How can a binder hold a site built from strands and loops, where polar backbone and acidic side chains lie among small hydrophobic patches? Covering a greasy surface is generally favorable, but any polar group stripped of water needs a new partner. Here the target is a BppU N-terminal domain-containing protein from Bacillales, and the binder is a nanobody. All structures and binding effects come from computation, not measurement.

Target: MTARNQNFVMYAGDTVEIEVPVANTDLTGVTIKWAMKRSVKGDNTLYRETPSGIEITDAAAGIFMIKLESIDTKDLIGSFYHEAELMDAIGNVSTIMTGTITIKPSGV

Starting nanobody: QVQLQESGGGLVQAGGSLRLSCAASGTNLSNYDMGWYRQAPGKERELVAGISRGGDTEYADSVKGRFTISRDNAKNTVYLQMNSLKPEDTAVYYCAVLSRINGKLGGSGGYWGQGTQVTVSS

Computed backbone of the complex, before any changes:
């Protein structure tokens, strides 16, 4: 199951915690990898992987959190594609979340 | 497969009331924050009401005091009671599973219903 159209707006340089529900997905024992990119096929602009900047907050309900620090986005502006994948204990990989992140300029 | 089905929309005169329902299949809604969005012609989709999995509610200023969101987890259903309807409430209303940003409800939804039309005549 993939949570599509997880679209967020933020200001550059804000500290942000984004909590994402992935219905019907048990996250017990999985690794989650998340990336933000200028385009779907581009290089990663930001990358996170459990437990560093990705926290599984309710494994049975399929809820995880992405933490972005001020330094991660302070020099970024515009629209980015983002996605997350899980890898289970056996090594099966599936995409669990996709969407866009729009970063608006900060005044200071 | 998560499916959300809205119902209860229709044509109503200003000052009237409607109750929207959102029945879910393929998931247990008790695990999730839920909300109602609306989209009027030519406008962006906006969150009008949200309810957390713990029962806390949030409302847009434009509907506060007139709309009430509730959930019945035994029926896997979310409701929007709309009272004192105004012509500006005319829109397609969508049920959605909500994400959070910095603890606040209202991230863009990845799980939407098909919507139900509410038309308020003057």
């Amino acid at each position: 199951m993939t949570a599509r159209n997880q679209n967020f707006v933020m200001y550059a340089g804000d500290t942000v915690e984004i909590e994402v529900p992935v219905a019907n997905t048990d996250l017990t024992g999985v690794t989650i990898k998340w990336a933000m990119k200028r385009s779907v096929k581009g290089d990663n602009t930001l990358y996170r992987e459990t437990p560093s900047g990705i926290e599984i907050t309710d494994a049975a309900a399929g809820i995880f959190m992405i933490k972005l620090e001020s330094i991660d986005t302070k020099d970024l502006i515009g629209s980015f594609y983002h996605e997350a994948e899980l890898m289970d204990a056996i090594g099966n990989v599936s995409t669990i979340m996709t969407g866009t992140i729009t970063i608006k300029p900060s005044g200071v | 497969q998560v499916q959300l089905q809205e119902s209860g929309g229709g044509l109503v005169q200003a000052g009237g009331s409607l109750r929207l329902s959102c029945a879910a299949s393929g998931t247990n809604l008790s695990n999730y924050d839920m909300g109602w969005y609306r989209q009027a012609p030519g406008k962006e989709r906006e969150l009008v009401a949200g309810i957390s999995r713990g029962g806390d509610t949030e409302y847009a200023d434009s509907v506060k005091g007139r709309f009430t969101i509730s959930r019945d987890n035994a029926k896997n259903t979310v409701y929007l009671q709309m009272n004192s309807l105004k012509p500006e409430d005319t829109a397609v209303y969508y049920c959605a599973v909500l994400s959070r940003i910095n603890g606040k409800l209202g991230g863009s939804g990845g799980y939407w219903g098909q919507g139900t039309q509410v038309t308020v005549s003057s």

Numbering is sequential along each chain, not by an antibody scheme. Each candidate alters the baseline, the best design so far. CDR1, CDR2 and CDR3 are the nanobody's binding loops.

Problem: In CDR3, G109 grazes target R4, N5 and Q6. Does G109Q make the nanobody bind better?

Solution: No, predicted binding stays about the same. Glutamine only brushes target R4. Binder S99, I101 and N102 gain contacts while Y111 loses some, perhaps an even trade. The baseline stands.

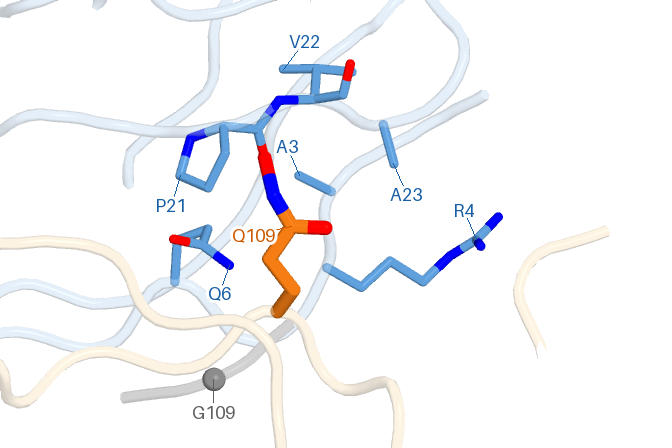
G109Q, with the old residue gray, the new one orange, and target A3, R4, Q6, P21, V22 and A23 blue. Here and below, any dashes link polar atoms that lie close in one sampled model; the text counts only contacts that most of the models share.

Problem: Y111 in CDR3 rests against target M1, A3 and A23 and hydrogen-bonds to the A23 backbone. Would Y111K hurt the binder's grip?

Solution: No, modelled binding holds steady, and the baseline is unchanged. Lysine finds no lasting partner, and hydrogen bonds to target N7 and N24 are lost as a bond to Q6 appears. The contacts do not explain this tolerance.

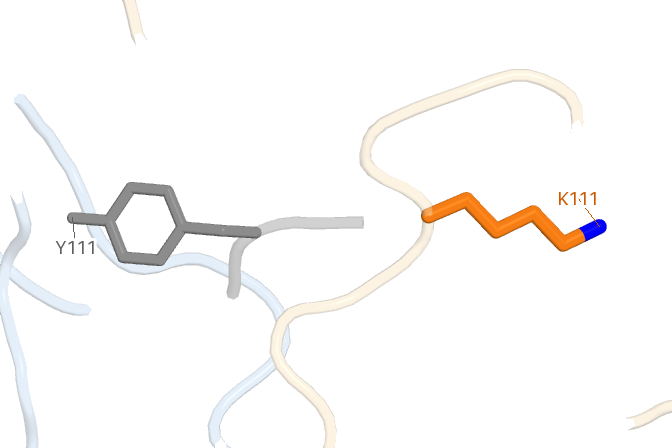
Y111K, with the old binder laid onto the new pose and no target residue near enough to draw.

Problem: L98 in CDR3 only skims target P21. If L98W were made, would binding suffer?

Solution: Yes, predicted binding suffers greatly, with no reliable placement of the nanobody. The bulky indole may not fit without disturbing the loop. Leucine stays.

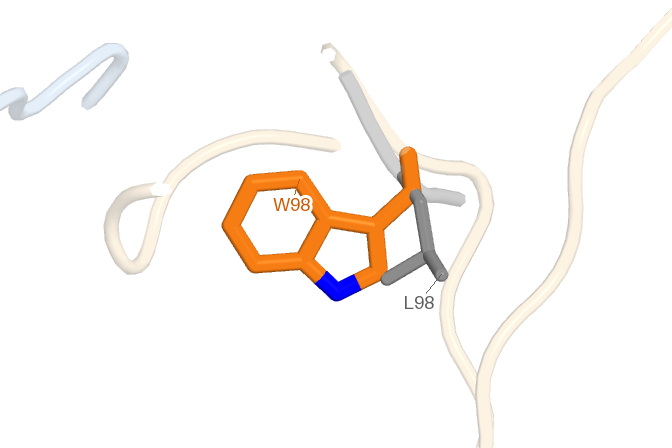
L98W, with no target residue near enough to draw.

Problem: R53 in CDR2 forms a salt bridge with target E19. Does R53Y improve binding?

Solution: No, predicted binding is far worse, and no convincing complex emerges. Neutral tyrosine cannot replace the positive charge, which probably also offsets repulsion between binder D33 and target E19. Arginine stays.

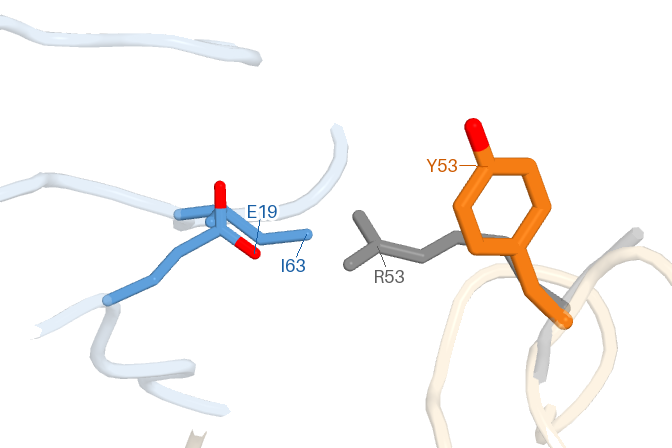
R53Y beside target E19 and I63.

Problem: R100 in CDR3 pairs backbone to backbone with target E19. Would R100H weaken the grip?

Solution: Yes, it is expected to weaken binding, so it is dropped. Histidine keeps the pairing and adds a hydrogen bond to target E19. However, binder T27 and S108 lose their bonds to target N24 and N7, which may outweigh gains here and elsewhere.

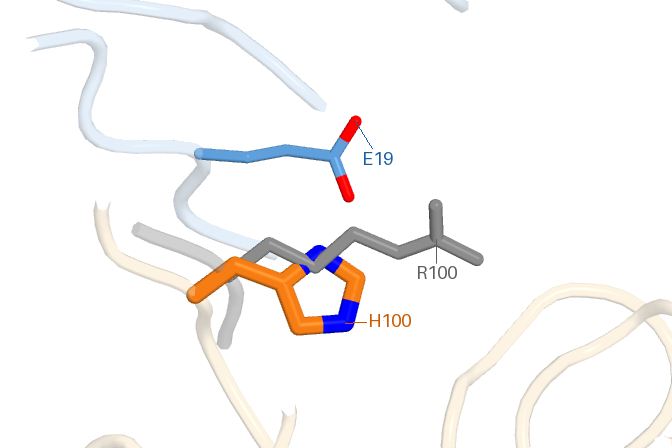
R100H beside target E19.

Problem: If the same arginine, paired with the target's E19 backbone, were replaced through R100N, would binding suffer?

Solution: No, it is predicted to hold steady, and the baseline keeps arginine. Asparagine bonds to target E19 as histidine does, while the binder gains bonds to target Q6 and loses those to N24. Since neither substitution helps, the extra side-chain bond seems worth little.

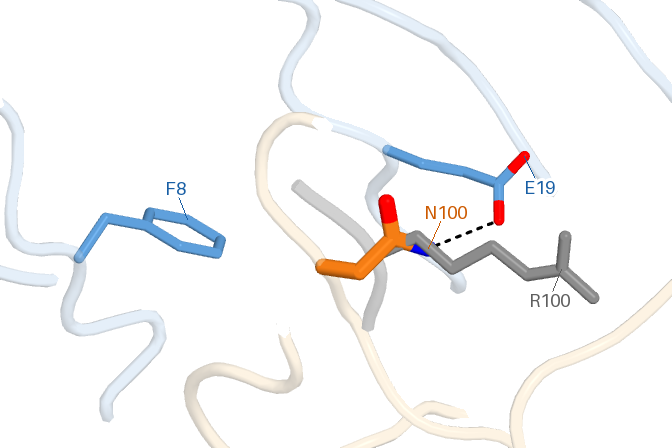
R100N beside target F8 and E19.

Problem: G110 in CDR3 lightly touches target R4, N5 and Q6. Does G110P strengthen binding?

Solution: Yes, predicted binding goes up, and G110P enters the baseline. Proline nestles against target A3, Q6 and P21. Binder S99 gains a hydrogen bond to target Q6, though S108 loses its backbone pairing with target N7. The ring probably fills a gap while stiffening the loop.

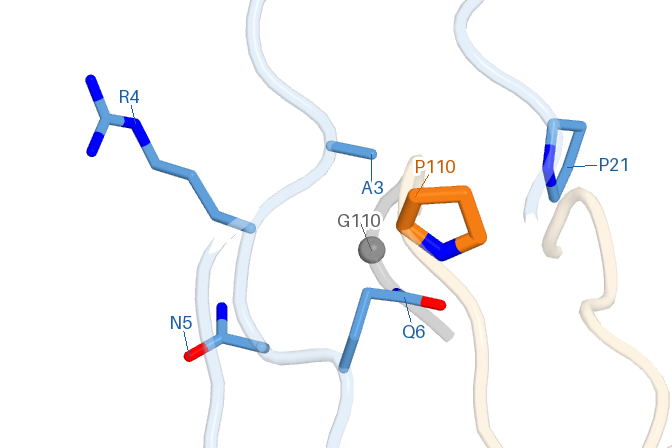
G110P among target A3, R4, N5, Q6 and P21.

Problem: I101 in CDR3 now lies against target F8, V16 and I18. Would I101Y hurt the grip?

Solution: No, it improves modelled binding and is carried forward. Tyrosine still covers target F8 and V16 and adds a hydrogen bond to the V9 backbone. A ring tipped with a hydroxyl plausibly suits this greasy patch with its polar rim.

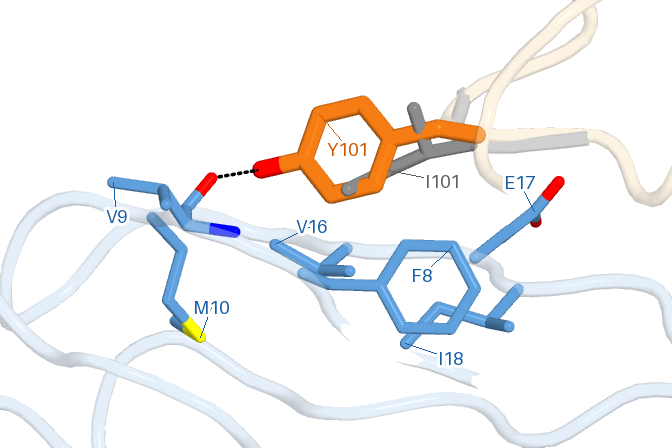
I101Y among target F8, V9, M10, V16, E17 and I18.

Problem: Binder G109 now just reaches target R4 and Q6. If G109A were made, would binding suffer?

Solution: No, predicted binding actually improves, and G109A joins the baseline. The contacts are unchanged and offer no explanation. Alanine, being less flexible than glycine, may help hold the loop in its bound shape.

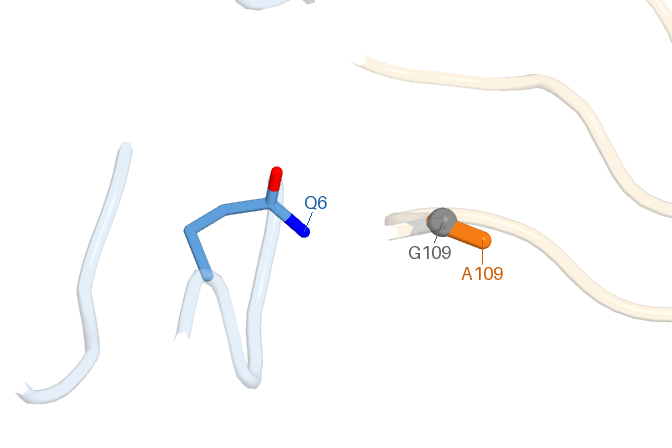
G109A beside target Q6.

Problem: Binder P110 sits against target A3, Q6 and P21. Does P110M make the nanobody bind better?

Solution: No, computed binding is far worse, so proline stays. Methionine keeps those partners and also reaches target V20, but hydrogen bonds around target N5 and Q6 rearrange. Proline's advantage over both glycine and methionine suggests that its compact rigidity matters more than reach.

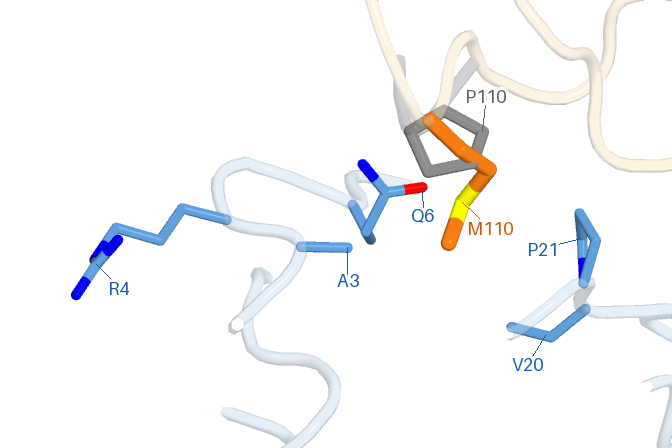
P110M among target A3, R4, Q6, V20 and P21.

Problem: G107 in CDR3 brushes target N7 and F8. Would G107F loosen the grip?

Solution: Yes, it is predicted to weaken binding, and glycine stays. Phenylalanine settles against target F8 with no contacts lost, so the cost may lie in the loop, which could need glycine's backbone freedom here.

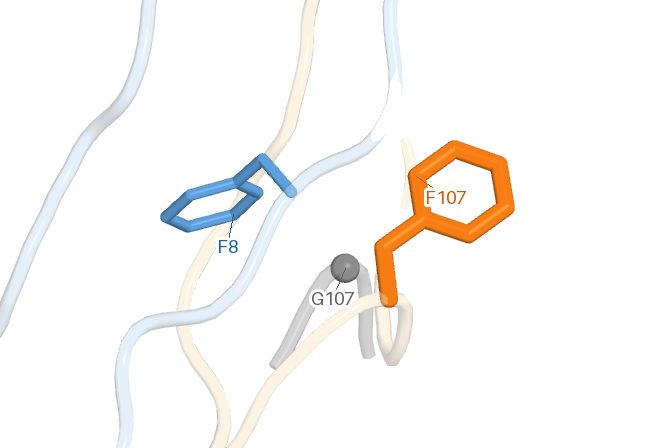
G107F beside target F8.

Problem: N102 in CDR3 hydrogen-bonds to the target's E17 backbone through both its main chain and its side chain. If N102R were made, would binding suffer?

Solution: Yes, modelled binding suffers severely, and the nanobody has no dependable placement. Arginine is probably too long to reproduce the short amide's bond. The substitution is dropped.

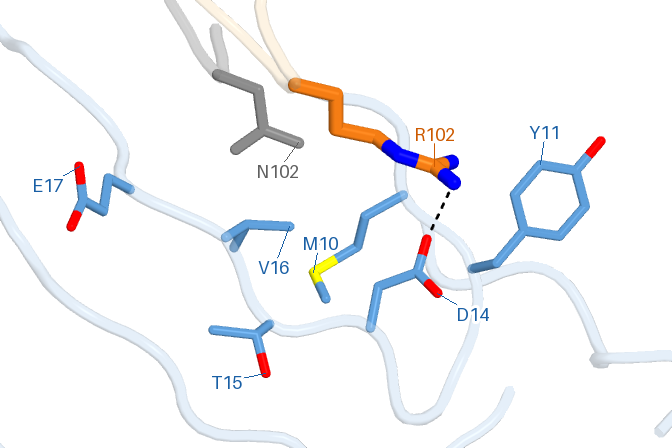
N102R among target M10, Y11, D14, T15, V16 and E17.

Problem: Does N102Y, replacing that same partner of the target's E17 backbone, improve binding?

Solution: No, predicted binding is far worse, again without a trustworthy complex. That such different large side chains both fare badly suggests a need for asparagine's size and bonding geometry. The binder keeps N102.

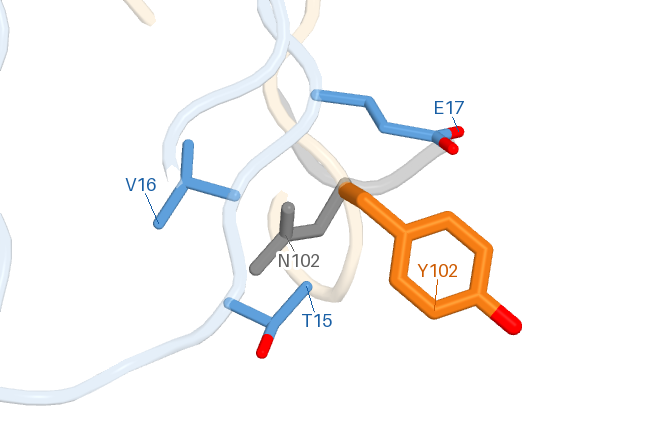
N102Y beside target T15, V16 and E17.

Problem: Binder A109 has only glancing contact with target R4 and Q6. Would A109L hurt the grip?

Solution: Yes, it greatly weakens predicted binding, so alanine stays. Leucine adds no packing, and binder S99 loses its bond to target Q6 while the S108 bond moves from target N5 to Q6. Bulk may distort the loop now that it contains P110, whereas glutamine is tolerated beside the more forgiving G110.

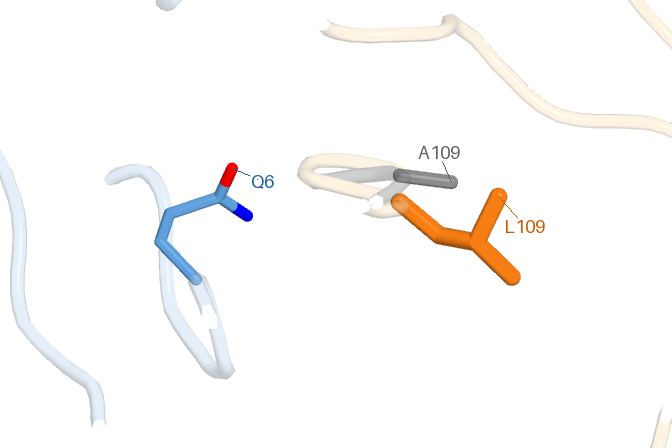
A109L beside target Q6.

Problem: Binder Y111 covers target M1, A3 and A23 and now hydrogen-bonds to the M1 and A23 backbones. If Y111F were made, would binding suffer?

Solution: Yes, binding is expected to suffer, and tyrosine stays. Phenylalanine keeps the packing and adds target V22, but those hydrogen bonds vanish, as does the bond from binder T27 to target N24. The hydroxyl seems useful in this baseline, although the starting design tolerates lysine here.

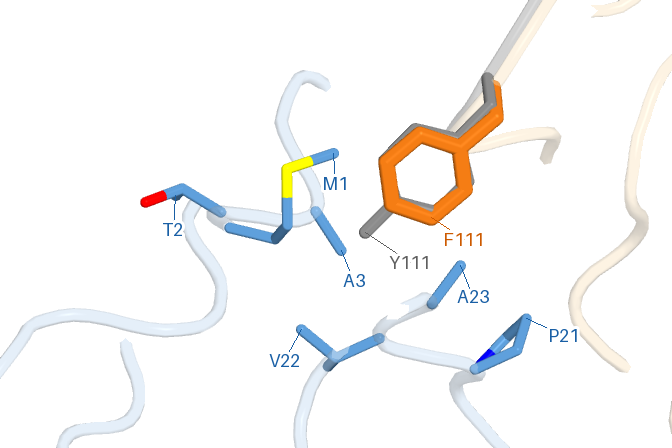
Y111F among target M1, T2, A3, P21, V22 and A23.

Problem: G26 in CDR1 hydrogen-bonds through its backbone to target N24. Does G26N strengthen binding?

Solution: No, computed binding stays about the same, and the baseline stands. Asparagine merely grazes target N24, while binder Y32 gains contact with target A23, possibly offsetting the lost bond.

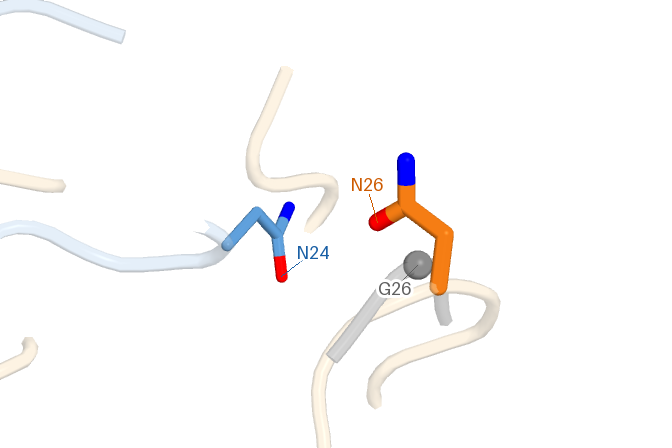
G26N beside target N24.

The best design overall carries I101Y/G109A/G110P. It is predicted to bind far better than the starting nanobody, with a confidently modelled interface.

Final nanobody: QVQLQESGGGLVQAGGSLRLSCAASGTNLSNYDMGWYRQAPGKERELVAGISRGGDTEYADSVKGRFTISRDNAKNTVYLQMNSLKPEDTAVYYCAVLSRYNGKLGGSAPYWGQGTQVTVSS

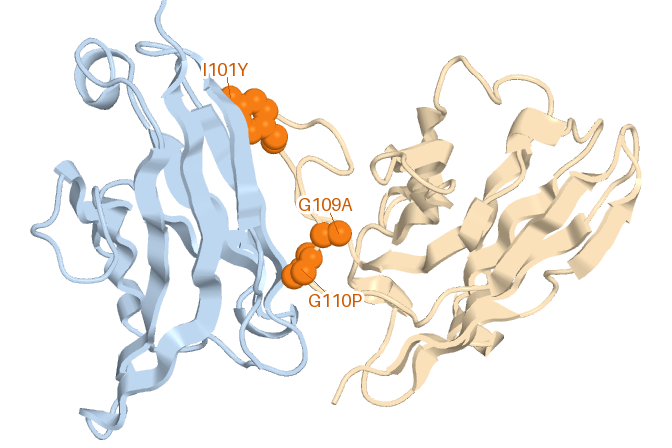
The whole final complex, with the target pale blue, the binder pale orange and the I101Y/G109A/G110P side chains as orange spheres.

The predictions favor a binder whose CDR3 pairs with the target's backbone at E17 and E19, using the short amide of N102, while R53 supplies a positive charge for target E19. They favor tyrosine at binder position 101, covering target F8 and V16 and bonding to V9. In the final loop they also prefer tyrosine at 111, bonding to target M1 and A23. Binder Y32 and V97 lie against target P21, though neither is tested by substitution.

Loop shape appears to matter too: the favored binder has flexible glycine at 107, small alanine at 109 and rigid proline at 110, against target A3, Q6 and P21. The predictions argue against removing the charge at binder position 53, enlarging 98, 102 or 107, placing leucine at 109 beside the proline, or trading that proline for a longer side chain merely to touch more of the target.